The site on this bacterial NADPH-dependent FMN reductase-like domain-containing protein poses a mixed chemical problem. Its helices set nonpolar side chains among charged ones, while a neighboring loop offers small side chains and polar backbone. A binder has to cover the greasy parts without leaving buried polar groups unpaired.

Target sequence: MKYLIISSGLRKQGNSWAMASLCCKRFQESGEEAELLALSDHEMPYCDGKTYVDHPTTQLFRDKVGAVQGIILATPVYNFDANSAAKNFIEITGQVWENKVVGFLCAAGGDKSYMSIMALANSLMLDFRCVIIPRFVYASSSAFSNGAVTDATVVDRIYELSDELVRFTTSLNSS

Starting design, a helical minibinder of 72 residues: SEEERLRKAAKKLKEEAKKSDLEPEDKSAMFVLGNEIIKNAGNLKKAREYIKKYGSYSKIAQELFEAILKKN

Modelled complex:
């Protein structure tokens, strides 16, 4: 099985990236094939109905999503939702999301953003029949320092999500 | 006191993590160890057992903490 960890934060090495980095290392240290994709490293076209399909970034992202069975989306929470880059990424990659197993890591400014990712989770289930891991990891700004996760409970929850993603992905794809 | 030695070493470990150019996982492990020791320094048995077990999670963080602790 192959895994893709997507960091949708557009600030270089922000808090959602710190969660994604730790998660990606966990997969790799567990012997899984995993790649970190930071959206901040790319110029992504808007989903404008037509011209985005010719953009080389669109094809790169579609190839990366299409090649894996399990996906972690790590996103900053803005306005009680994922950031706009996460939504646009899903829009331009489209159908390659079909039947993926998906988990979420959310970097929020405070504790009141709980459940903010549910709109994206719902869209992935309805449009692409994704299996959503029912372990949503939310971390407030106090759980981070200097590009790293600093809170033991958050680390444990990231590892639990990683382990659940492997278990679900392997179980659903081993038939 | 032993409790104060643990707190001082844990705070220094966190300062080393801030300065380092280590991978995010290793920095995270140093911060987590430091924070957990500060939290639990009032229970020396619990703190010592945590440090002992922590090597299976991060040998780098454990060894650096032990080195800092030995100096103090």
């Amino acid at each position: 099985m192959k895994y893709l960890i997507i960091s949708s934060g557009l600030r270089k090495q922000g808090n959602s990236w710190a969660m994604a980095s730790l998660c990606c290392k966990r997969f790799q240290e567990s012997g899984e094939e995993a790649e970190l994709l930071a959206l901040s490293d790319h110029e992504m076209p808007y989903c404008d109905g037509k011209t985005y399909v010719d953009h080389p970034t669109t094809q790169l992202f579609r190839d990366k999503v299409g090649a894996v069975q399990g996906i972690i989306l790590a996103t900053p929470v803005y306005n009680f939702d994922a950031n706009s880059a996460a939504k646009n990424f899903i829009e331009i990659t489209g159908q390659v999301w079909e039947n993926k197993v998906v988990g979420f890591l959310c970097a929020a400014g405070g504790d009141k953003s709980y459940m903010s990712i549910m709109a994206l989770a719902n869209s992935l289930m309805l449009d692409f029949r994704c299996v959503i891991i029912p372990r949503f990891v939310y971390a407030s700004s106090s759980a981070f320092s200097n590009g790293a996760v600093t809170d033991a409970t958050v680390v444990d929850r990231i590892y639990e999500l990683s382990d659940e993603l492997v278990r679900f992905t392997t179980s659903l794809n081993s038939s | 006191s032993e409790e104060e030695r643990l707190r001082k070493a844990a705070k220094k470990l966190k300062e080393e993590a801030k300065k380092s150019d280590l991978e995010p996982e290793d920095k995270s492990a140093m911060f987590v160890l430091g924070n957990e020791i500060i939290k639990n320094a009032g229970n020396l048995k619990k703190a010592r057992e945590y440090i002992k077990k922590y090597g299976s999670y991060s040998k780098i963080a454990q060894e650096l903490f032990e080195a800092i602790l030995k100096k103090n």

Nothing here is measured by experiment: structures and binding effects alike are computational predictions.

At the start, the binder's second helix makes most of the contacts. Its Lys27, Ser28 and Asn35 hydrogen-bond to the backbone of the target loop that runs from Ser145 to Asp151, while its Phe31 and Val32 lie against that loop and the adjoining Ala152. Each variant is made from, and compared with, the best design so far, called the incumbent.

## Variant 1: S58W

According to the prediction, the S58W variant binds the target better than the starting design. Ser58, in the loop after the binder's third helix, has no consistent contact with the target. Tryptophan reaches target Val155 and Tyr159 and hydrogen-bonds to the tyrosine. Other contacts shift too: binder Tyr57 leaves target Val155, and binder Ser28 meets target Leu22. The likely benefit is that the broad indole ring covers nonpolar surface beyond a serine's reach. This variant becomes the incumbent.

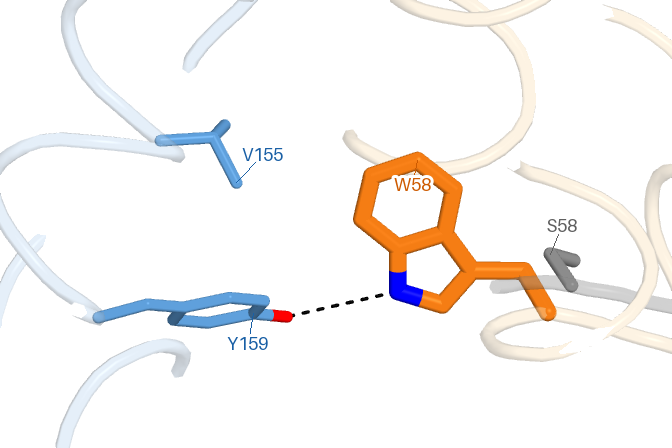
S58W beside target Val155 and Tyr159, with the old side chain gray, the new one orange and target residues blue. The close-ups each come from a single predicted structure, whose polar contacts are dashed; the text goes by what most predictions agree on, which may be fewer bonds.

## Variant 2: E25T and S28M

Predicted engagement of the target wanes sharply with E25T and S28M together. In the incumbent's second helix, Glu25 lies against target Ser21, Leu22 and Lys25, and Ser28 touches target Leu22 while hydrogen-bonding to the backbone of target Val149. The variant cannot be placed reliably on the target. Threonine has less reach than glutamate, and methionine replaces a small hydroxyl-bearing side chain with a long nonpolar one, so either or both could be responsible. Neither swap is kept.

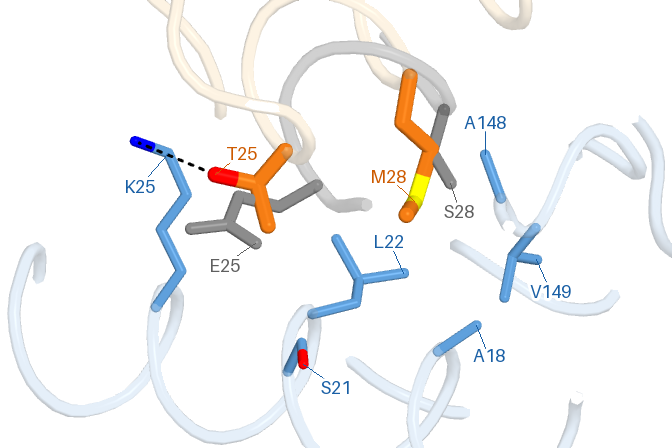
E25T and S28M, with target residues including Ser21, Leu22, Lys25 and Val149.

## Variant 3: K27L

K27L appears highly detrimental to predicted binding. Binder Lys27 hydrogen-bonds to the backbone of target Asn146 and rests against target Ala148, whereas the leucine variant has no dependable bound arrangement. Lysine's flexible chain ends in an amine well suited to a backbone carbonyl. Leucine is shorter and has no such donor, which may cost this incumbent a hold on the loop. Lys27 stays.

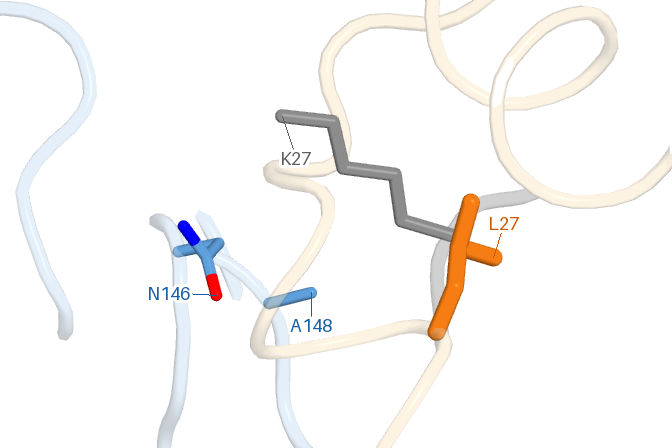
K27L laid onto the incumbent's pose, beside target Asn146 and Ala148.

## Variant 4: V32N

The thing to know about V32N is that it greatly weakens the modelled interaction. Binder Val32 sits against target Thr150 and Ala152, where the loop runs into a helix. With asparagine, no convincing complex emerges. Valine's methyl groups probably suit these small neighbors, while an amide would need hydrogen-bond partners to repay its loss of water. The swap is dropped.

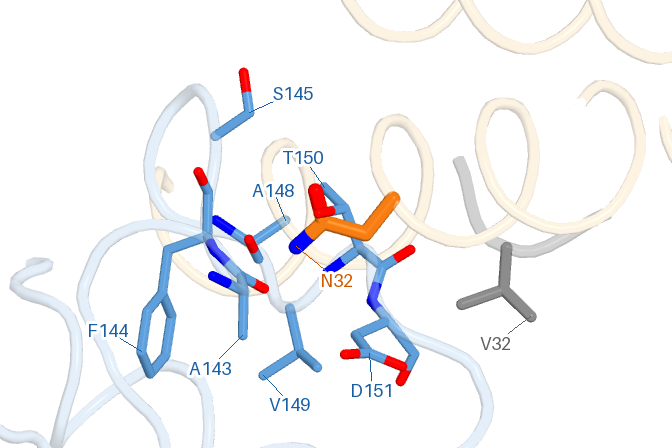
V32N superimposed on the incumbent's pose, with target residues including Ala148, Val149, Thr150 and Asp151.

## Variant 5: F31A

For F31A, the model expects binding to fall steeply. From the binder's second helix, Phe31 spreads across target Ser145, Asn146, Ala148 and Thr150. The alanine variant's position on the target is uncertain. A flat ring can cover much of a loop built from small residues, even polar ones, and a lone methyl group presumably leaves that surface bare. The incumbent stands.

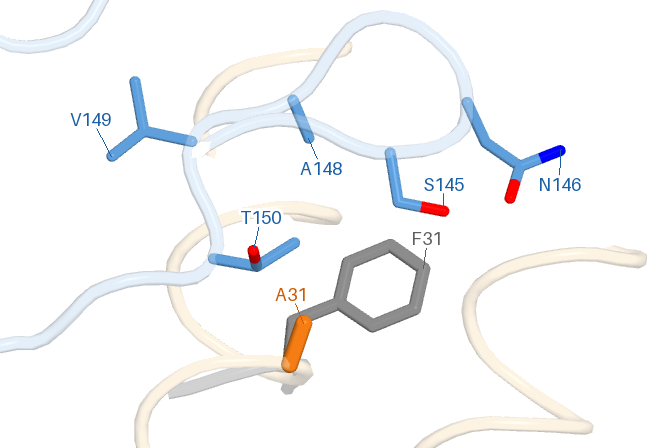
F31A overlaid on the incumbent's pose, with target Ser145, Asn146, Ala148, Val149 and Thr150.

## Variant 6: V32H

Adding V32H to the binder should, by the prediction, make binding much weaker. The swap removes the valine that fits against target Thr150 and Ala152, and no trustworthy contacts can be assigned to its replacement. Histidine is both larger and more polar, so it may share asparagine's difficulty and add crowding. Val32 is retained.

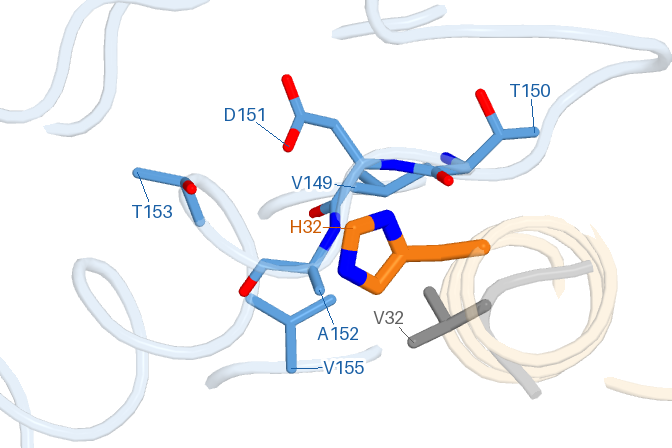
V32H laid onto the incumbent's pose, with target residues including Thr150, Ala152 and Val155.

## Variant 7: N35T

The prediction has the N35T variant binding far worse than the incumbent. Asn35, farther along the binder's second helix, hydrogen-bonds to the backbone of target Thr150. The threonine variant finds no well-defined placement. Threonine can form hydrogen bonds too, but its hydroxyl sits closer to the helix and may fall short, since these bonds demand a particular distance and angle. The swap is discarded.

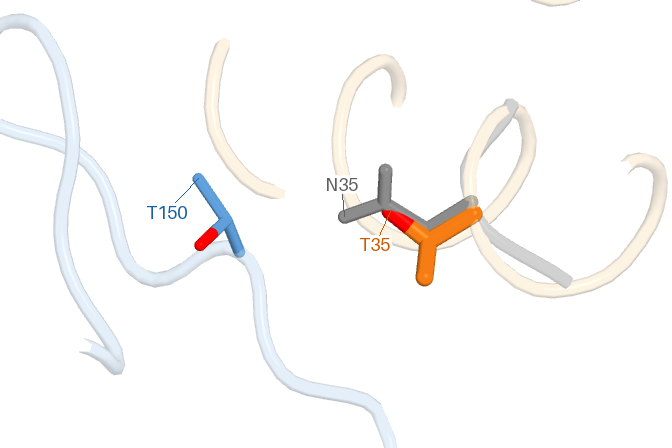
N35T superimposed on the incumbent's pose, next to target Thr150.

## Variant 8: F31L

Computed engagement of the target drops heavily with F31L. The binder again loses the ring that spans target Ser145, Asn146, Ala148 and Thr150, and again the complex is left unresolved. Leucine preserves much more nonpolar bulk than alanine, so greasiness alone seems insufficient. The ring's breadth and flatness are probably what suit this loop, and Phe31 remains.

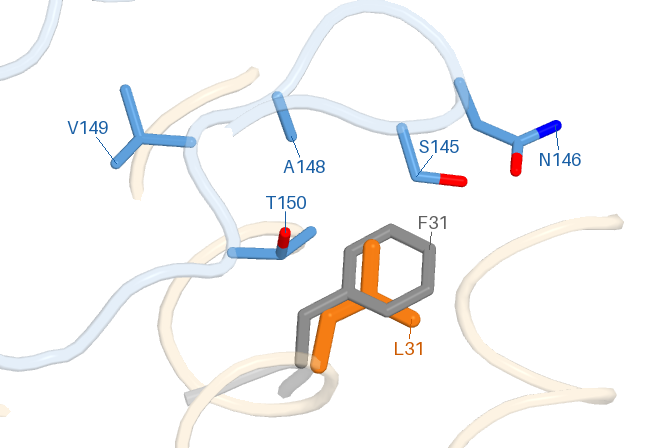
F31L with target Ser145, Asn146, Ala148, Val149 and Thr150.

## Variant 9: S28Y

In the model, S28Y appears very damaging to binding. Binder Ser28 fits beside target Leu22 and bonds to the backbone of target Val149, but tyrosine yields no credible docked structure. Although tyrosine keeps a hydroxyl, it carries it at the far end of a rigid ring, probably too far out for so close an approach. The incumbent is unchanged.

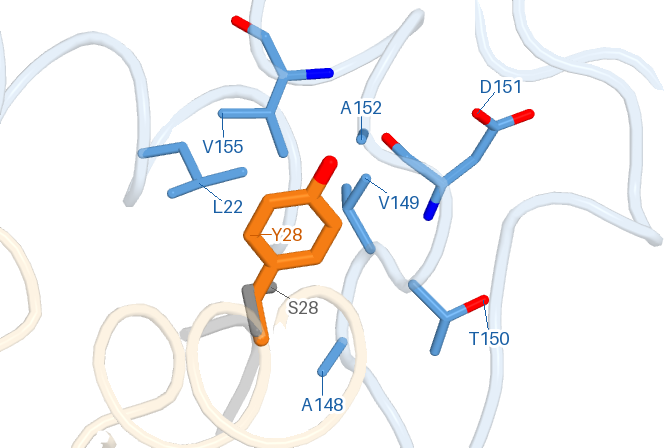
S28Y overlaid on the incumbent's pose, with target residues including Leu22, Val149 and Val155.

## Variant 10: S28K

The point about S28K is that it severely weakens the predicted interaction. The serine that meets target Leu22 and Val149 is gone, and where the binder would now sit is unclear. Lysine is flexible, but it brings length and charge into a partly nonpolar spot. Together with the tyrosine result, this suggests that binder position 28 has little spare room. Serine stays.

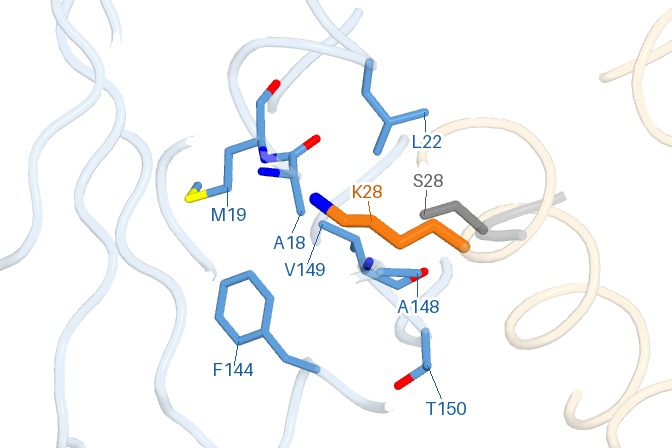
S28K laid onto the incumbent's pose, with target residues including Leu22, Phe144 and Val149.

## Variant 11: V32S

With V32S, binding is expected to fall a long way. Valine's packing against target Thr150 and Ala152 gives way to an interface too uncertain to describe. Serine is small, so crowding is an unlikely cause. What it shares with asparagine and histidine is polarity, which points to a need for nonpolar contact at binder position 32. The swap is not carried forward.

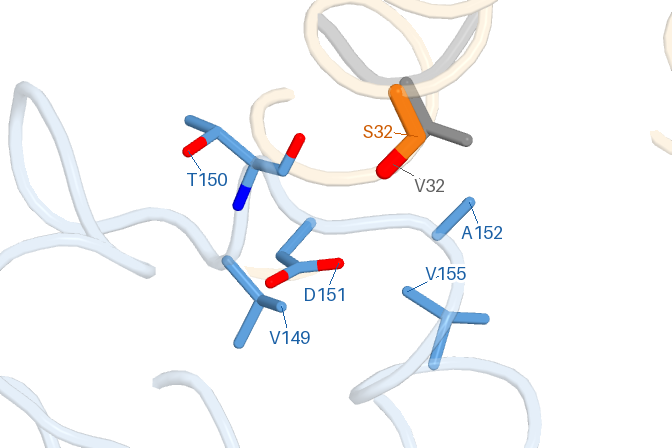
V32S superimposed on the incumbent's pose, with target residues including Thr150, Ala152 and Val155.

## Variant 12: A29I

Adding A29I is predicted to make binding tighter. Ala29, on the binder's second helix, makes no lasting target contact, whereas isoleucine reaches target Leu22. Binder Val32 also picks up target Val155, and salt bridges form from binder Asp26 to target Lys25 and from binder Lys53 to target Asp156. In exchange, binder Lys27 releases the target loop and binder Trp58 leaves target Val155. The gain may therefore reflect a reseating of the binder as well as the new hydrophobic contact. The new incumbent carries S58W and A29I.

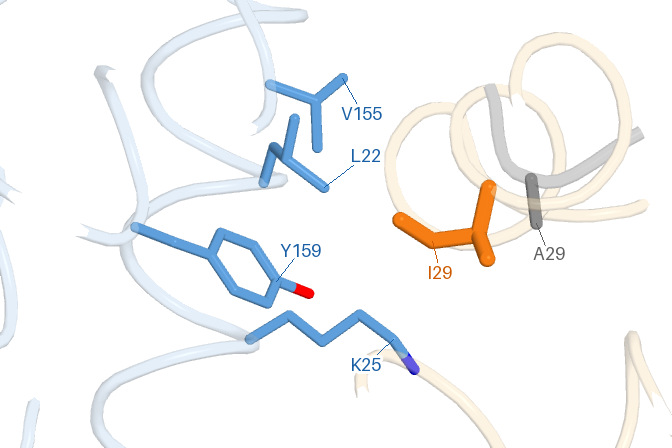
A29I with target Leu22, Lys25, Val155 and Tyr159.

## Variant 13: F65L

According to the prediction, the F65L variant binds much worse than the incumbent. Position 65 is in the binder's fourth helix, and neither side chain keeps contact with the target. The changes lie elsewhere: binder Val32 and Tyr57 both lose target Val155, and Tyr57 gives up a hydrogen bond to target Asp156 while meeting target Glu29. Phe65 may support the helices that present these residues. It is kept.

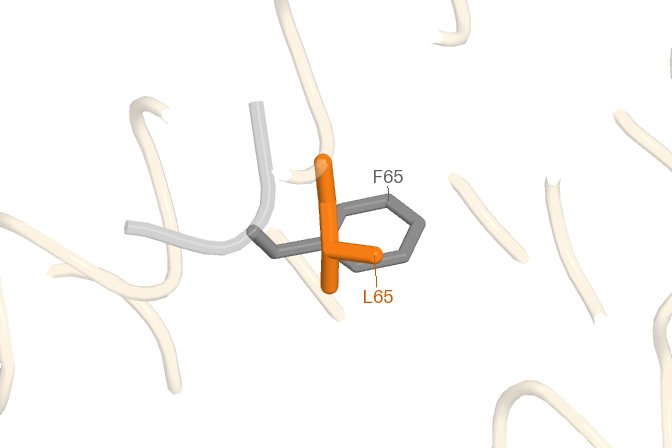
F65L, with no target residue near enough to be drawn.

## Variant 14: V32H alongside Ile29

Modelled engagement wanes drastically when V32H is made in the incumbent that carries A29I. Binder Val32 now touches target Val155 as well as Thr150 and Ala152, and histidine once more gives no reliable complex. A bulky polar ring seems no better suited to this patch in the new background, so the swap is rejected.

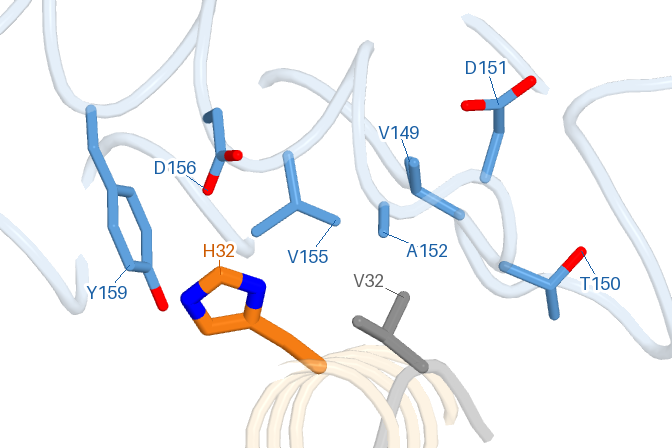
V32H with target residues including Thr150, Ala152, Val155 and Asp156.

## Variant 15: K11E and K12E

Together, K11E and K12E appear beneficial to predicted binding. Both sit in the binder's first helix, with no sustained target contact before or after. Elsewhere, binder Pro24 loses target Ala18 and binder Ile29 loses target Leu22, so the contacts do not explain the gain. Reversing these charges might ease repulsion within a lysine-rich helix, but neither swap can be credited alone. Both are kept.

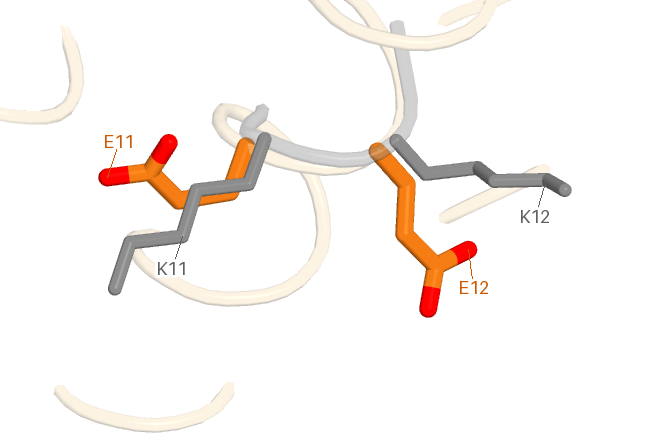
K11E and K12E, with no target residue close enough to be shown.

## What this target wants from a binder

The best design overall combines K11E, K12E, A29I and S58W. It is predicted to bind far better than the start, and its interface is modelled with confidence.

Final sequence: SEEERLRKAAEELKEEAKKSDLEPEDKSIMFVLGNEIIKNAGNLKKAREYIKKYGSYWKIAQELFEAILKKN

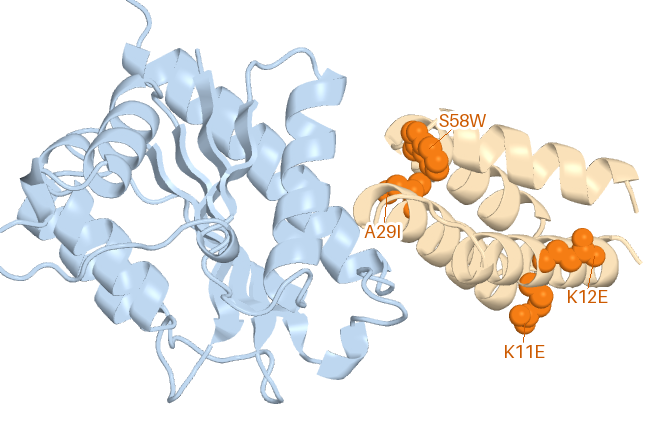
The whole final complex, with the target pale blue, the binder pale orange and side chains that differ from the start as orange spheres.

The predictions favor a binder helix fitted closely to the target loop. On that helix, they favor a small serine at 28 and an asparagine at 35 to bond with the backbone of target Val149 and Thr150, a broad aromatic ring at 31 to cover the loop, and a compact nonpolar valine at 32 against target Thr150, Ala152 and Val155.

Around this center, the favored design pairs binder Asp26 with target Lys25, and binder Lys53, Tyr54 and Tyr57 with target Asp156, though no swap tests these binder residues. Isoleucine at binder position 29 and tryptophan at 58 are favored too, but their partners shift: in the final model Ile29 has no steady target contact and Trp58 lies against target Lys25. The predictions also prefer the binder's Lys27 and Phe65 to leucine, and the glutamate pair at 11 and 12 to lysines, although none is part of the final interface.

They argue against long or bulky side chains at binder position 28, smaller nonaromatic ones at 31, polar ones at 32 and a shorter reach at 35.